Interviewer: How does a nanobody grip a site that mixes charged lysine and arginine side chains with greasy leucines and exposed loop backbone? That is the problem posed by this WYL domain-containing protein from Alphaproteobacteria.

The target is: MEELICKAIQRRTRISFMYKGVRREVEPHLLGYDFRGKLTLSAWQLQGNSEEGFRNFHISEIAGIARGLIGFPRPRPGYNPNDQTIPQVVCRLGLHQVT

The starting nanobody is: QVQLVESGGGLVQAGGSLRLSCAASGRTSSIADIGWFRQAPGKEREIVGAIDLELGWPYYADSVRGRVTISRDYAQNTVYLQMNSLKPEDTAVYYCAALRIDNIYGTYGPEFWDYWGQGTQVTVSS

Modelled complex:
């Protein structure tokens, strides 16, 4: 799952998945470990259980991940590439995809 | 720089199955995704699905989800579209297309894909 999410971040593609019983459609921005060691996705939620906006998802609770057809050209307003709630970055949008 | 050739089209009865092939040649190491598109008479070209070549991660349009499978043969540089439970509305010209590794715009529509095959006709009789 980590590889798929990082690829979606790199390619700037929307993804969908089940999370806590609700199907979510999101624009993935940052994947990393939080201070409790949980692998966490910071993503802009387009469709789900509440209003549009950034949310954190523990990837251990993600099921049925699918890549969408629709991309996103740039980070959403409020994107923080140095999110201190996720101090140990695995991959993030744009600036840190060194190969 | 990249050439794509489709094959496997033809006439099939409703409920049947068909496998299309897309053979890629040339500078294929520069390609991130290979996808399948179709165009029915009087309709706009639409994506059927595609595959990320690095991860082998296929993705599909909702209209065909559950009825098609995209796979890859690494030895022959070939991508397949397996179509099952075919319906008359699946009748179209099917195209293979490719995205370059540096192209991030392909998800915005067919016009942004870099390389195209000439197409293969699929006809589903009732």
């Amino acid at each position: 799952m980590e590889e798929l999410i990082c690829k979606a971040i790199q390619r700037r593609t929307r993804i969908s998945f089940m999370y806590k019983g609700v199907r979510r459609e999101v624009e993935p921005h940052l994947l990393g470990y939080d201070f409790r060691g949980k692998l966490t996705l910071s993503a802009w939620q387009l469709q789900g259980n509440s209003e549009e906006g950034f949310r954190n998802f523990h990837i251990s609770e993600i099921a049925g991940i699918a890549r969408g057809l629709i991309g996103f050209p740039r980070p959403r307003p409020g994107y923080n590439p140095n999110d201190q709630t996720i101090p140990q970055v695995v991959c993030r949008l744009g600036l840190h995809q060194v190969t | 720089q990249v050439q794509l050739v489709e094959s496997g089209g033809g006439l099939v009865q409703a409920g049947g199955s068909l496998r299309l092939s897309c053979a890629a040649s040339g500078r294929t190491s520069s390609i991130a995704d290979i996808g399948w598109f179709r165009q029915a008479p009087g309709k706009e070209r639409e994506i059927v699905g595609a595959i990320d070549l690095e991860l082998g991660w296929p993705y599909y349009a909702d209209s065909v989800r559950g009825r098609v499978t995209i796979s890859r043969d690494y030895a022959q540089n070939t991508v397949y579209l397996q179509m099952n439970s075919l319906k008359p509305e699946d009748t179209a010209v099917y195209y293979c297309a490719a995205l370059r590794i540096d192209n991030i715009y392909g998800t915005y529509g067919p016009e942004f894909w870099d390389y195209w095959g000439q197409g293969t006709q699929v006809t589903v009789s009732s």

Designer: Every structure and outcome here is computed, with no experiment behind it. Numbering runs sequentially along each chain, without an antibody scheme. Initially, binder Asp33 in CDR1 forms salt bridges with target Arg11 and Arg67, while Asp52 and Glu54 in CDR2 pair with target Lys7. Binder Ile47, Leu55, Trp57 and Tyr59 cover a patch including target Leu4 and Leu69. This design is our reference until a replacement in the binder improves on it.

Interviewer: Suppose we change alanine 32 to tyrosine and isoleucine 101 to proline. What happens to binding?

Designer: Predicted binding stays put. In CDR1, Tyr32 rests against target Arg11, which alanine only grazes, while Pro101 in CDR3 loses isoleucine's light touch on that arginine. Neither is kept.

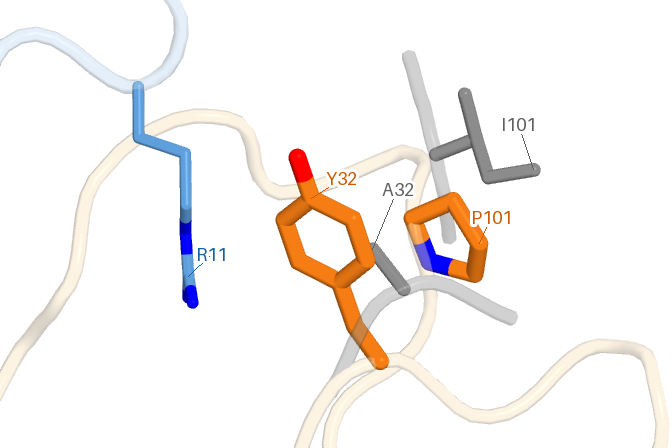
Alanine 32 to tyrosine and isoleucine 101 to proline, with old side chains gray, new ones orange and target Arg11 blue. Only one of the repeated predictions is pictured each time, with dashes for its possible hydrogen bonds; some don't hold up in repeat predictions, and the text doesn't count them.

Interviewer: Aspartate 52 to valine: gain, loss, or wash?

Designer: A large predicted loss, with no reliable bound arrangement. Valine cannot form the salt bridge to target Lys7, which is the likely reason.

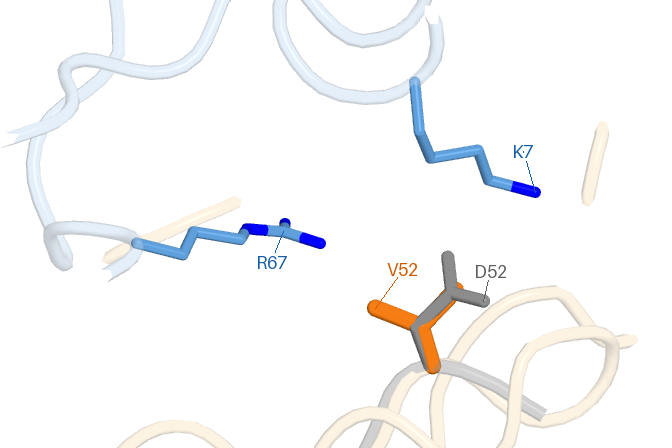
Aspartate 52 to valine, with target Lys7 and Arg67.

Interviewer: Would aspartate 33 to glutamine leave binding unaffected?

Designer: No, predicted binding drops sharply, and the nanobody's placement becomes uncertain. Glutamine can hydrogen bond, but lacks the charge that pairs with target Arg11 and Arg67.

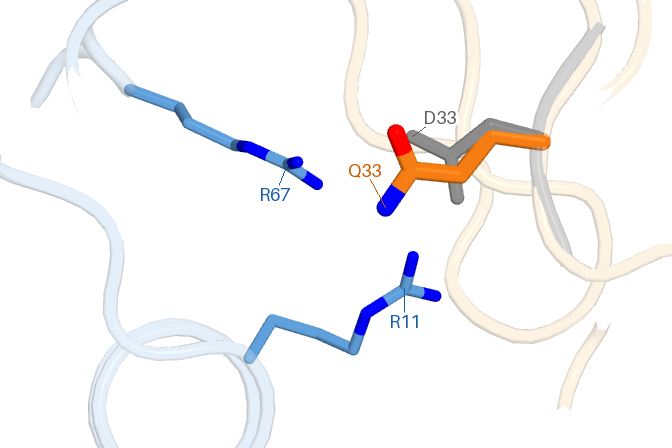
Aspartate 33 to glutamine, with target Arg11 and Arg67.

Interviewer: With glycine 106 to serine, is binding tightened or loosened?

Designer: Much tightened in the model, making this the reference. Neither residue holds a steady target contact from this CDR3 position, so the effect may be indirect. Binder Asp52 gains salt bridges to target Arg11 and Arg67, and a backbone hydrogen bond to that Arg11 passes from binder Asn103 to Ile104.

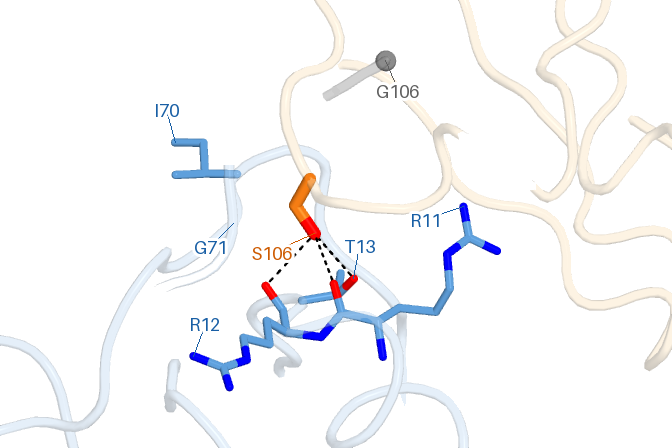
Glycine 106 to serine, with target Arg11, Ile70 and Gly71.

Interviewer: What happens with tyrosine 105 to glycine plus phenylalanine 112 to arginine?

Designer: Predicted binding increases, and both CDR3 replacements carry forward. Tyr105 lies against target Arg11, Arg12 and Val98, which glycine only brushes; neither residue at 112 has a lasting contact. The backbones of binder Ile101 and Asn103 now bond to target Arg11, which loses its links to binder Asp33, Asp52 and Ile104. Removing the ring may let the loop resettle, but neither replacement can be credited alone.

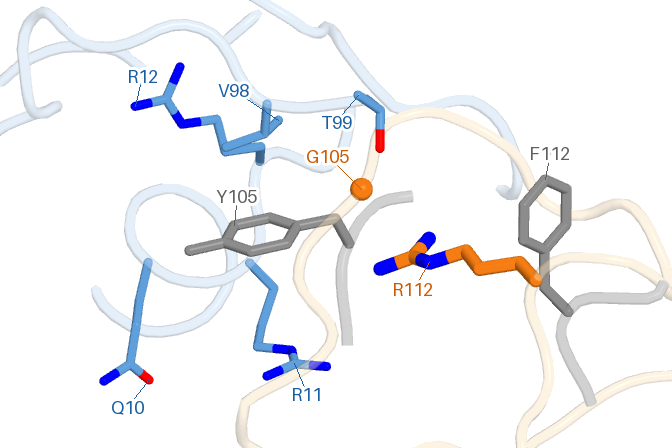
Tyrosine 105 to glycine and phenylalanine 112 to arginine, with target Arg11, Arg12, Val98 and Thr99.

Interviewer: A quick check on leucine 55 to isoleucine: gain, loss, or wash?

Designer: A predicted wash. Both fit against Glu3, Leu4 and Lys7 on the target helix, as suits hydrophobic residues of equal size. Leucine stays in CDR2.

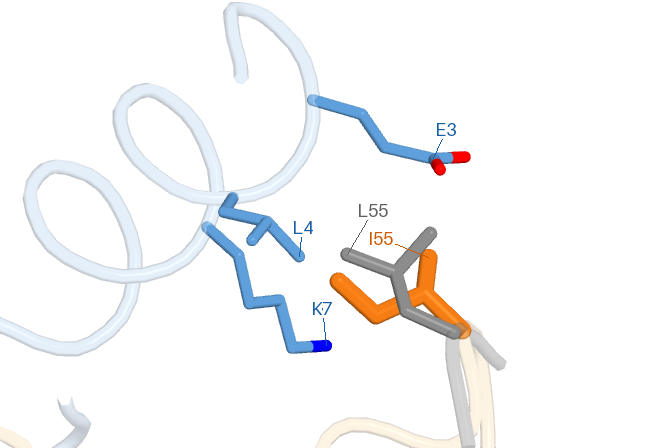
Leucine 55 to isoleucine, with target Glu3, Leu4 and Lys7.

Interviewer: Is it true that returning serine 106 to glycine leaves binding unaffected?

Designer: Yes, essentially, in the prediction. Serine now hydrogen bonds with target Gly71 and Thr99 and touches Phe72 and Pro73, whereas glycine merely skims that Gly71. The contacts don't explain the tie, though serine's earlier benefit may depend on the surrounding loop. The reference keeps serine.

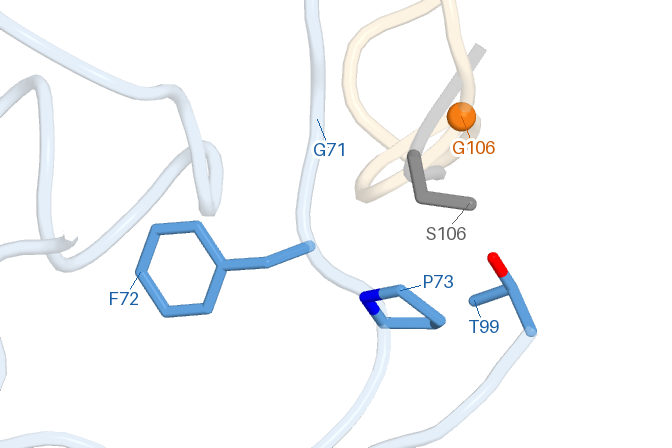
Serine 106 to glycine, with target Gly71, Phe72, Pro73 and Thr99.

Interviewer: Do aspartate 52 to arginine and tyrosine 59 to asparagine tighten or loosen binding?

Designer: They loosen it greatly, by prediction, leaving no convincing complex. Arginine puts a positive charge where aspartate pairs with target Lys7, and asparagine removes the CDR2 ring covering target Arg67 and Leu69. Either could be responsible.

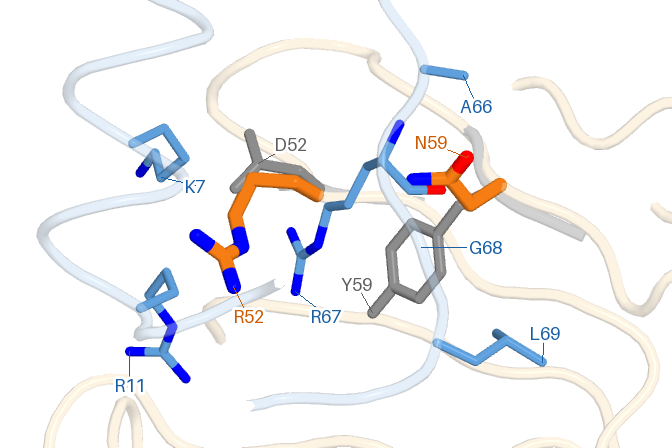
Aspartate 52 to arginine and tyrosine 59 to asparagine, with target Lys7, Arg67 and Leu69.

Interviewer: What happens if we combine leucine 55 to tyrosine with glycine 105 to serine?

Designer: Computed binding decreases steeply, without a dependable pose. Tyrosine might crowd the target helix, or serine might disturb CDR3 near target Arg11. This round cannot separate them.

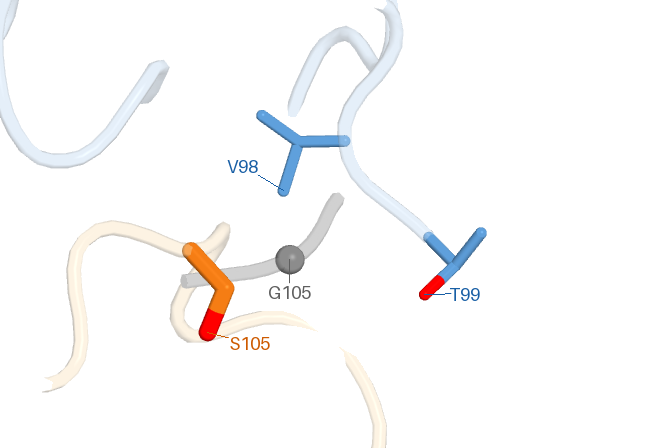
Glycine 105 to serine, with target Val98 and Thr99.

Interviewer: Tyrosine 59 to glutamine with tyrosine 108 to phenylalanine: gain, loss, or wash?

Designer: A heavy predicted loss, and the docking is uncertain. In the reference, binder Tyr59 hydrogen bonds to target Arg67 and leans on Leu69, while Tyr108 in CDR3 covers target Leu69 and Ile70. One loses its ring and the other its hydroxyl, so the cause is unresolved.

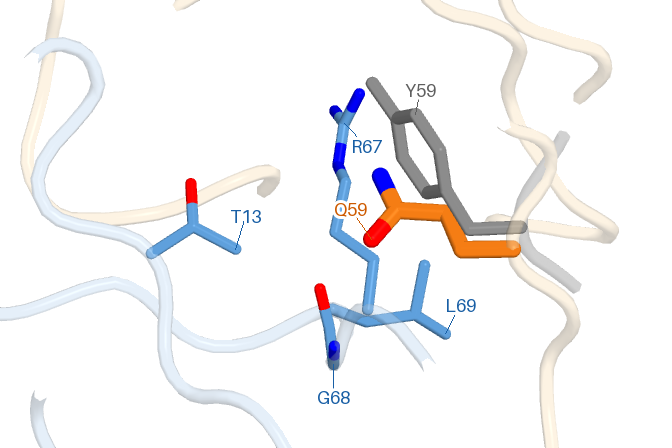
Tyrosine 59 to glutamine, with target Arg67, Gly68 and Leu69.

Interviewer: Would aspartate 33 to proline leave binding as it is?

Designer: No, it is expected to fall a long way, and no trustworthy pose emerges. Proline removes the charge facing target Arg67 and may also distort CDR1.

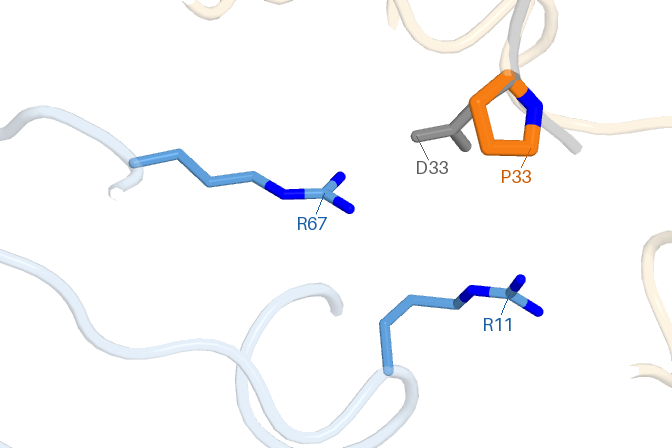
Aspartate 33 to proline, with target Arg11 and Arg67.

Interviewer: With leucine 55 to phenylalanine and serine 106 to arginine, is it tighter or looser?

Designer: Far looser in the model, with no settled placement. Both add bulk, one by target Leu4 and the other by target Gly71, so crowding at either is plausible.

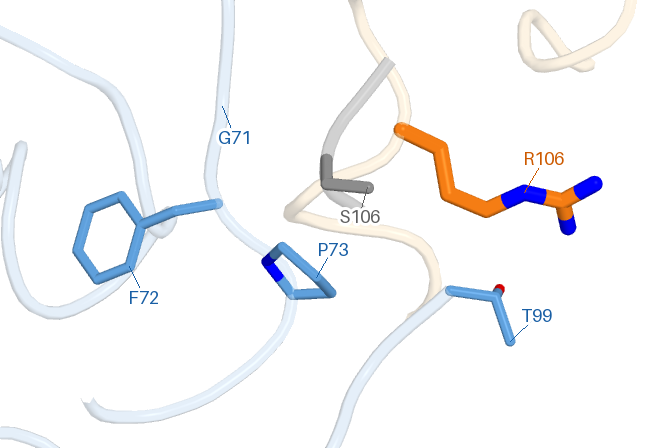
Serine 106 to arginine, with target Gly71, Phe72, Pro73 and Thr99.

Interviewer: What does leucine 55 to serine do?

Designer: Predicted binding decreases greatly. Leucine spans target Glu3, Leu4 and Lys7, but small, polar serine hardly reaches even Leu4. Together with the isoleucine round, this suggests that the helix needs hydrophobic cover.

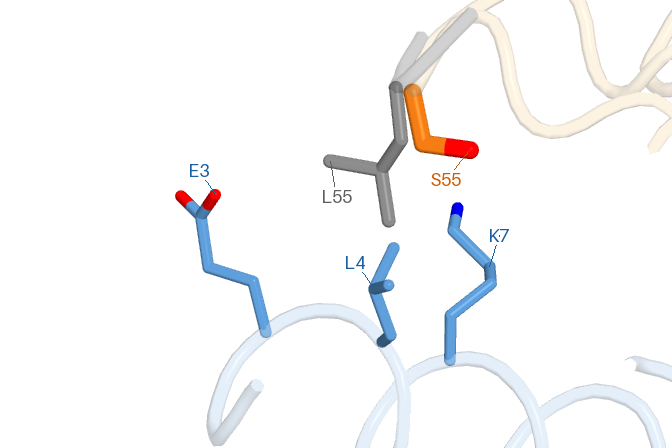
Leucine 55 to serine, with target Glu3, Leu4 and Lys7.

Interviewer: Leucine 55 to lysine plus arginine 112 to isoleucine: gain, loss, or wash?

Designer: A large computed loss, with no credible complex. Lysine brings like charge toward target Lys7, while binder Arg112 has no steady contact to lose. That makes lysine the likelier cause, without isolating it.

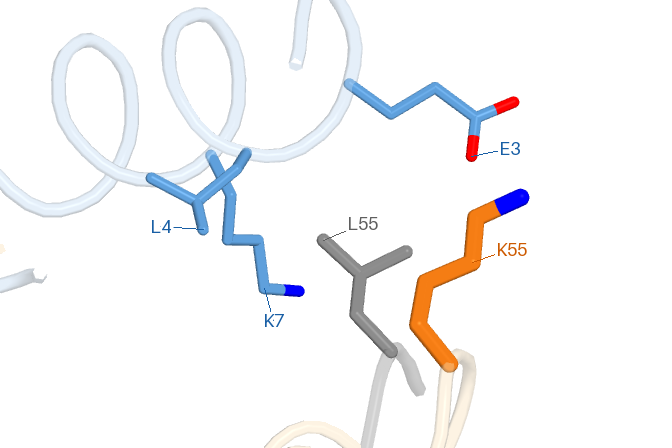
Leucine 55 to lysine, with target Glu3, Leu4 and Lys7.

Interviewer: Is binding unaffected by aspartate 33 to serine?

Designer: No, predicted binding plunges and the pose is unreliable. Glutamine, proline and serine differ in shape but all lack the negative charge, which points to the salt bridge with target Arg67.

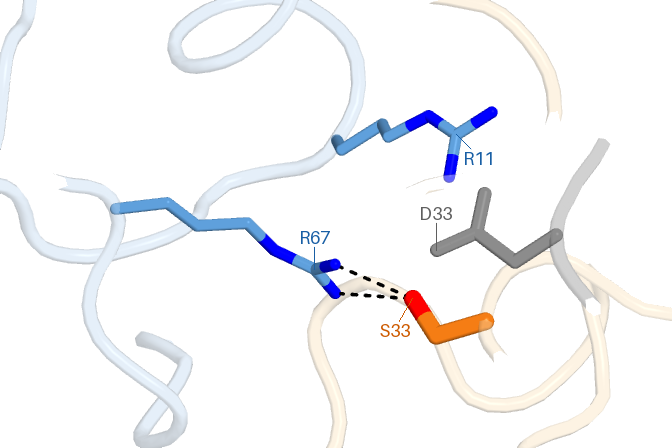
Aspartate 33 to serine, with target Arg11 and Arg67.

Interviewer: Does threonine 107 to valine tighten or loosen it?

Designer: It tightens predicted binding and becomes the reference. Threonine only grazes target Thr99, whereas valine nestles against target Leu69 and hydrogen bonds with it, backbone to backbone. Binder Ser106 also gains a bond to the backbone of target Gly71. Trading a hydroxyl for a methyl probably helps CDR3 lie along this hydrophobic stretch.

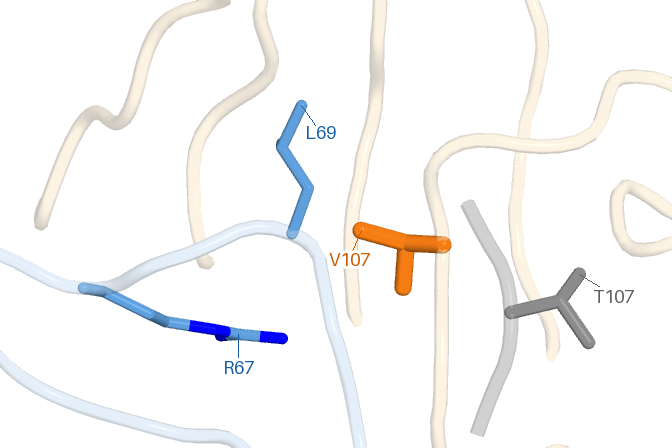
Threonine 107 to valine, with target Arg67 and Leu69.

Interviewer: Suppose we change glycine 105 to glutamate. What happens?

Designer: Modelled binding decreases sharply. In this reference, glycine shares a backbone hydrogen bond with target Arg11; glutamate loses it and just brushes target Val98. The pose shifts, and binder Arg100 and Ile101 lose their backbone bonds to that arginine. Its new salt bridges with binder Asp33 and Asp52 apparently don't compensate.

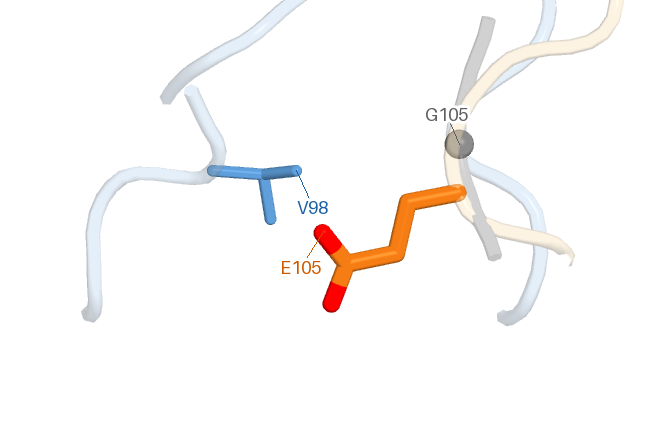
Glycine 105 to glutamate, with target Val98.

Interviewer: Serine 106 to asparagine: gain, loss, or wash?

Designer: A wash, by prediction. Asparagine gives up serine's packing against target Ile70 but still bonds to the backbone of Gly71, which may be enough. Serine stays.

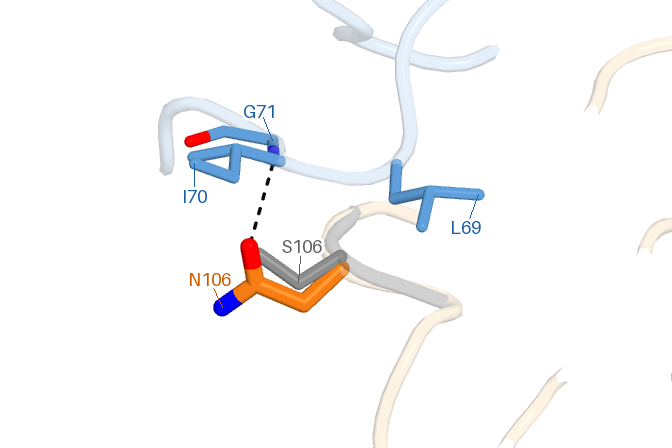
Serine 106 to asparagine, with target Leu69, Ile70 and Gly71.

Interviewer: Would glycine 105 to aspartate leave binding unchanged?

Designer: No, predicted binding drops steeply. Aspartate rests on target Thr99 and forfeits the backbone bond to target Arg11, as does binder Arg100. That arginine again pairs with binder Asp33 and Asp52, while binder Asp52 and Glu54 lose packing against target Lys7. An acidic side chain here seems to upset the loop's fit.

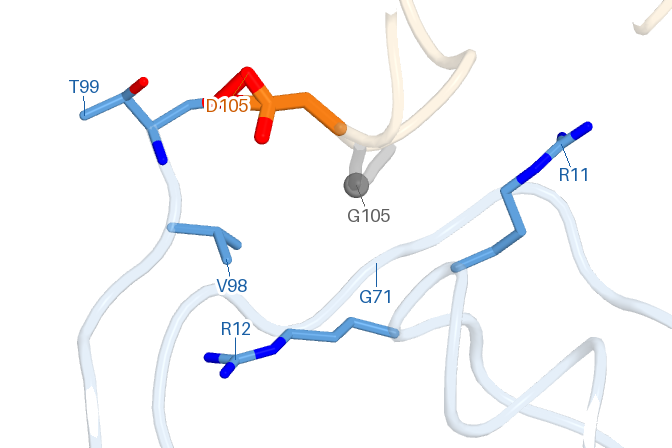
Glycine 105 to aspartate, with target Arg11, Val98 and Thr99.

Interviewer: Which design comes out best overall?

Designer: The one combining tyrosine 105 to glycine, glycine 106 to serine, threonine 107 to valine and phenylalanine 112 to arginine. It is predicted to bind far better than the start, with a confidently modelled interface in which binder Arg112 also bonds to the backbone of target Thr99.

Its sequence is: QVQLVESGGGLVQAGGSLRLSCAASGRTSSIADIGWFRQAPGKEREIVGAIDLELGWPYYADSVRGRVTISRDYAQNTVYLQMNSLKPEDTAVYYCAALRIDNIGSVYGPERWDYWGQGTQVTVSS

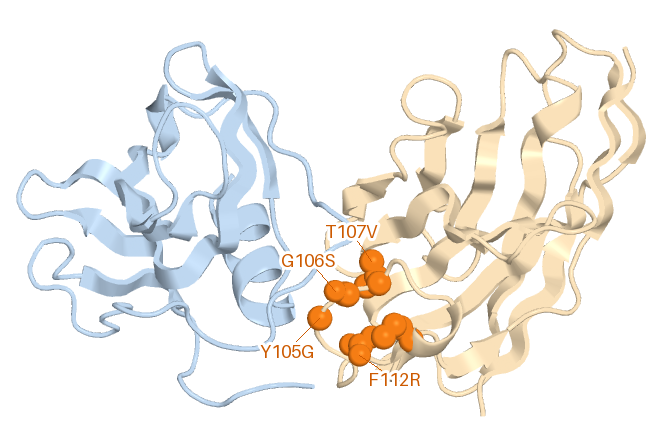
The final complex, with the target pale blue, the binder pale orange and side chains that differ from the start as orange spheres.

Interviewer: So what does this target want from a binder?

Designer: The predictions favor aspartates at binder positions 33 and 52, facing target Arg67 and Lys7, and leucine or isoleucine at 55 against the target helix. Binder Trp57, Tyr59 and Tyr108 supply aromatic packing, though no round tests them individually. In CDR3, the predictions favor glycine at 105, with backbone bonds around target Arg11, a small or modest residue at 106, and valine at 107 against target Leu69. They argue against removing either aspartate, putting a small polar residue at 55, or placing an acid at 105, however positive the site looks.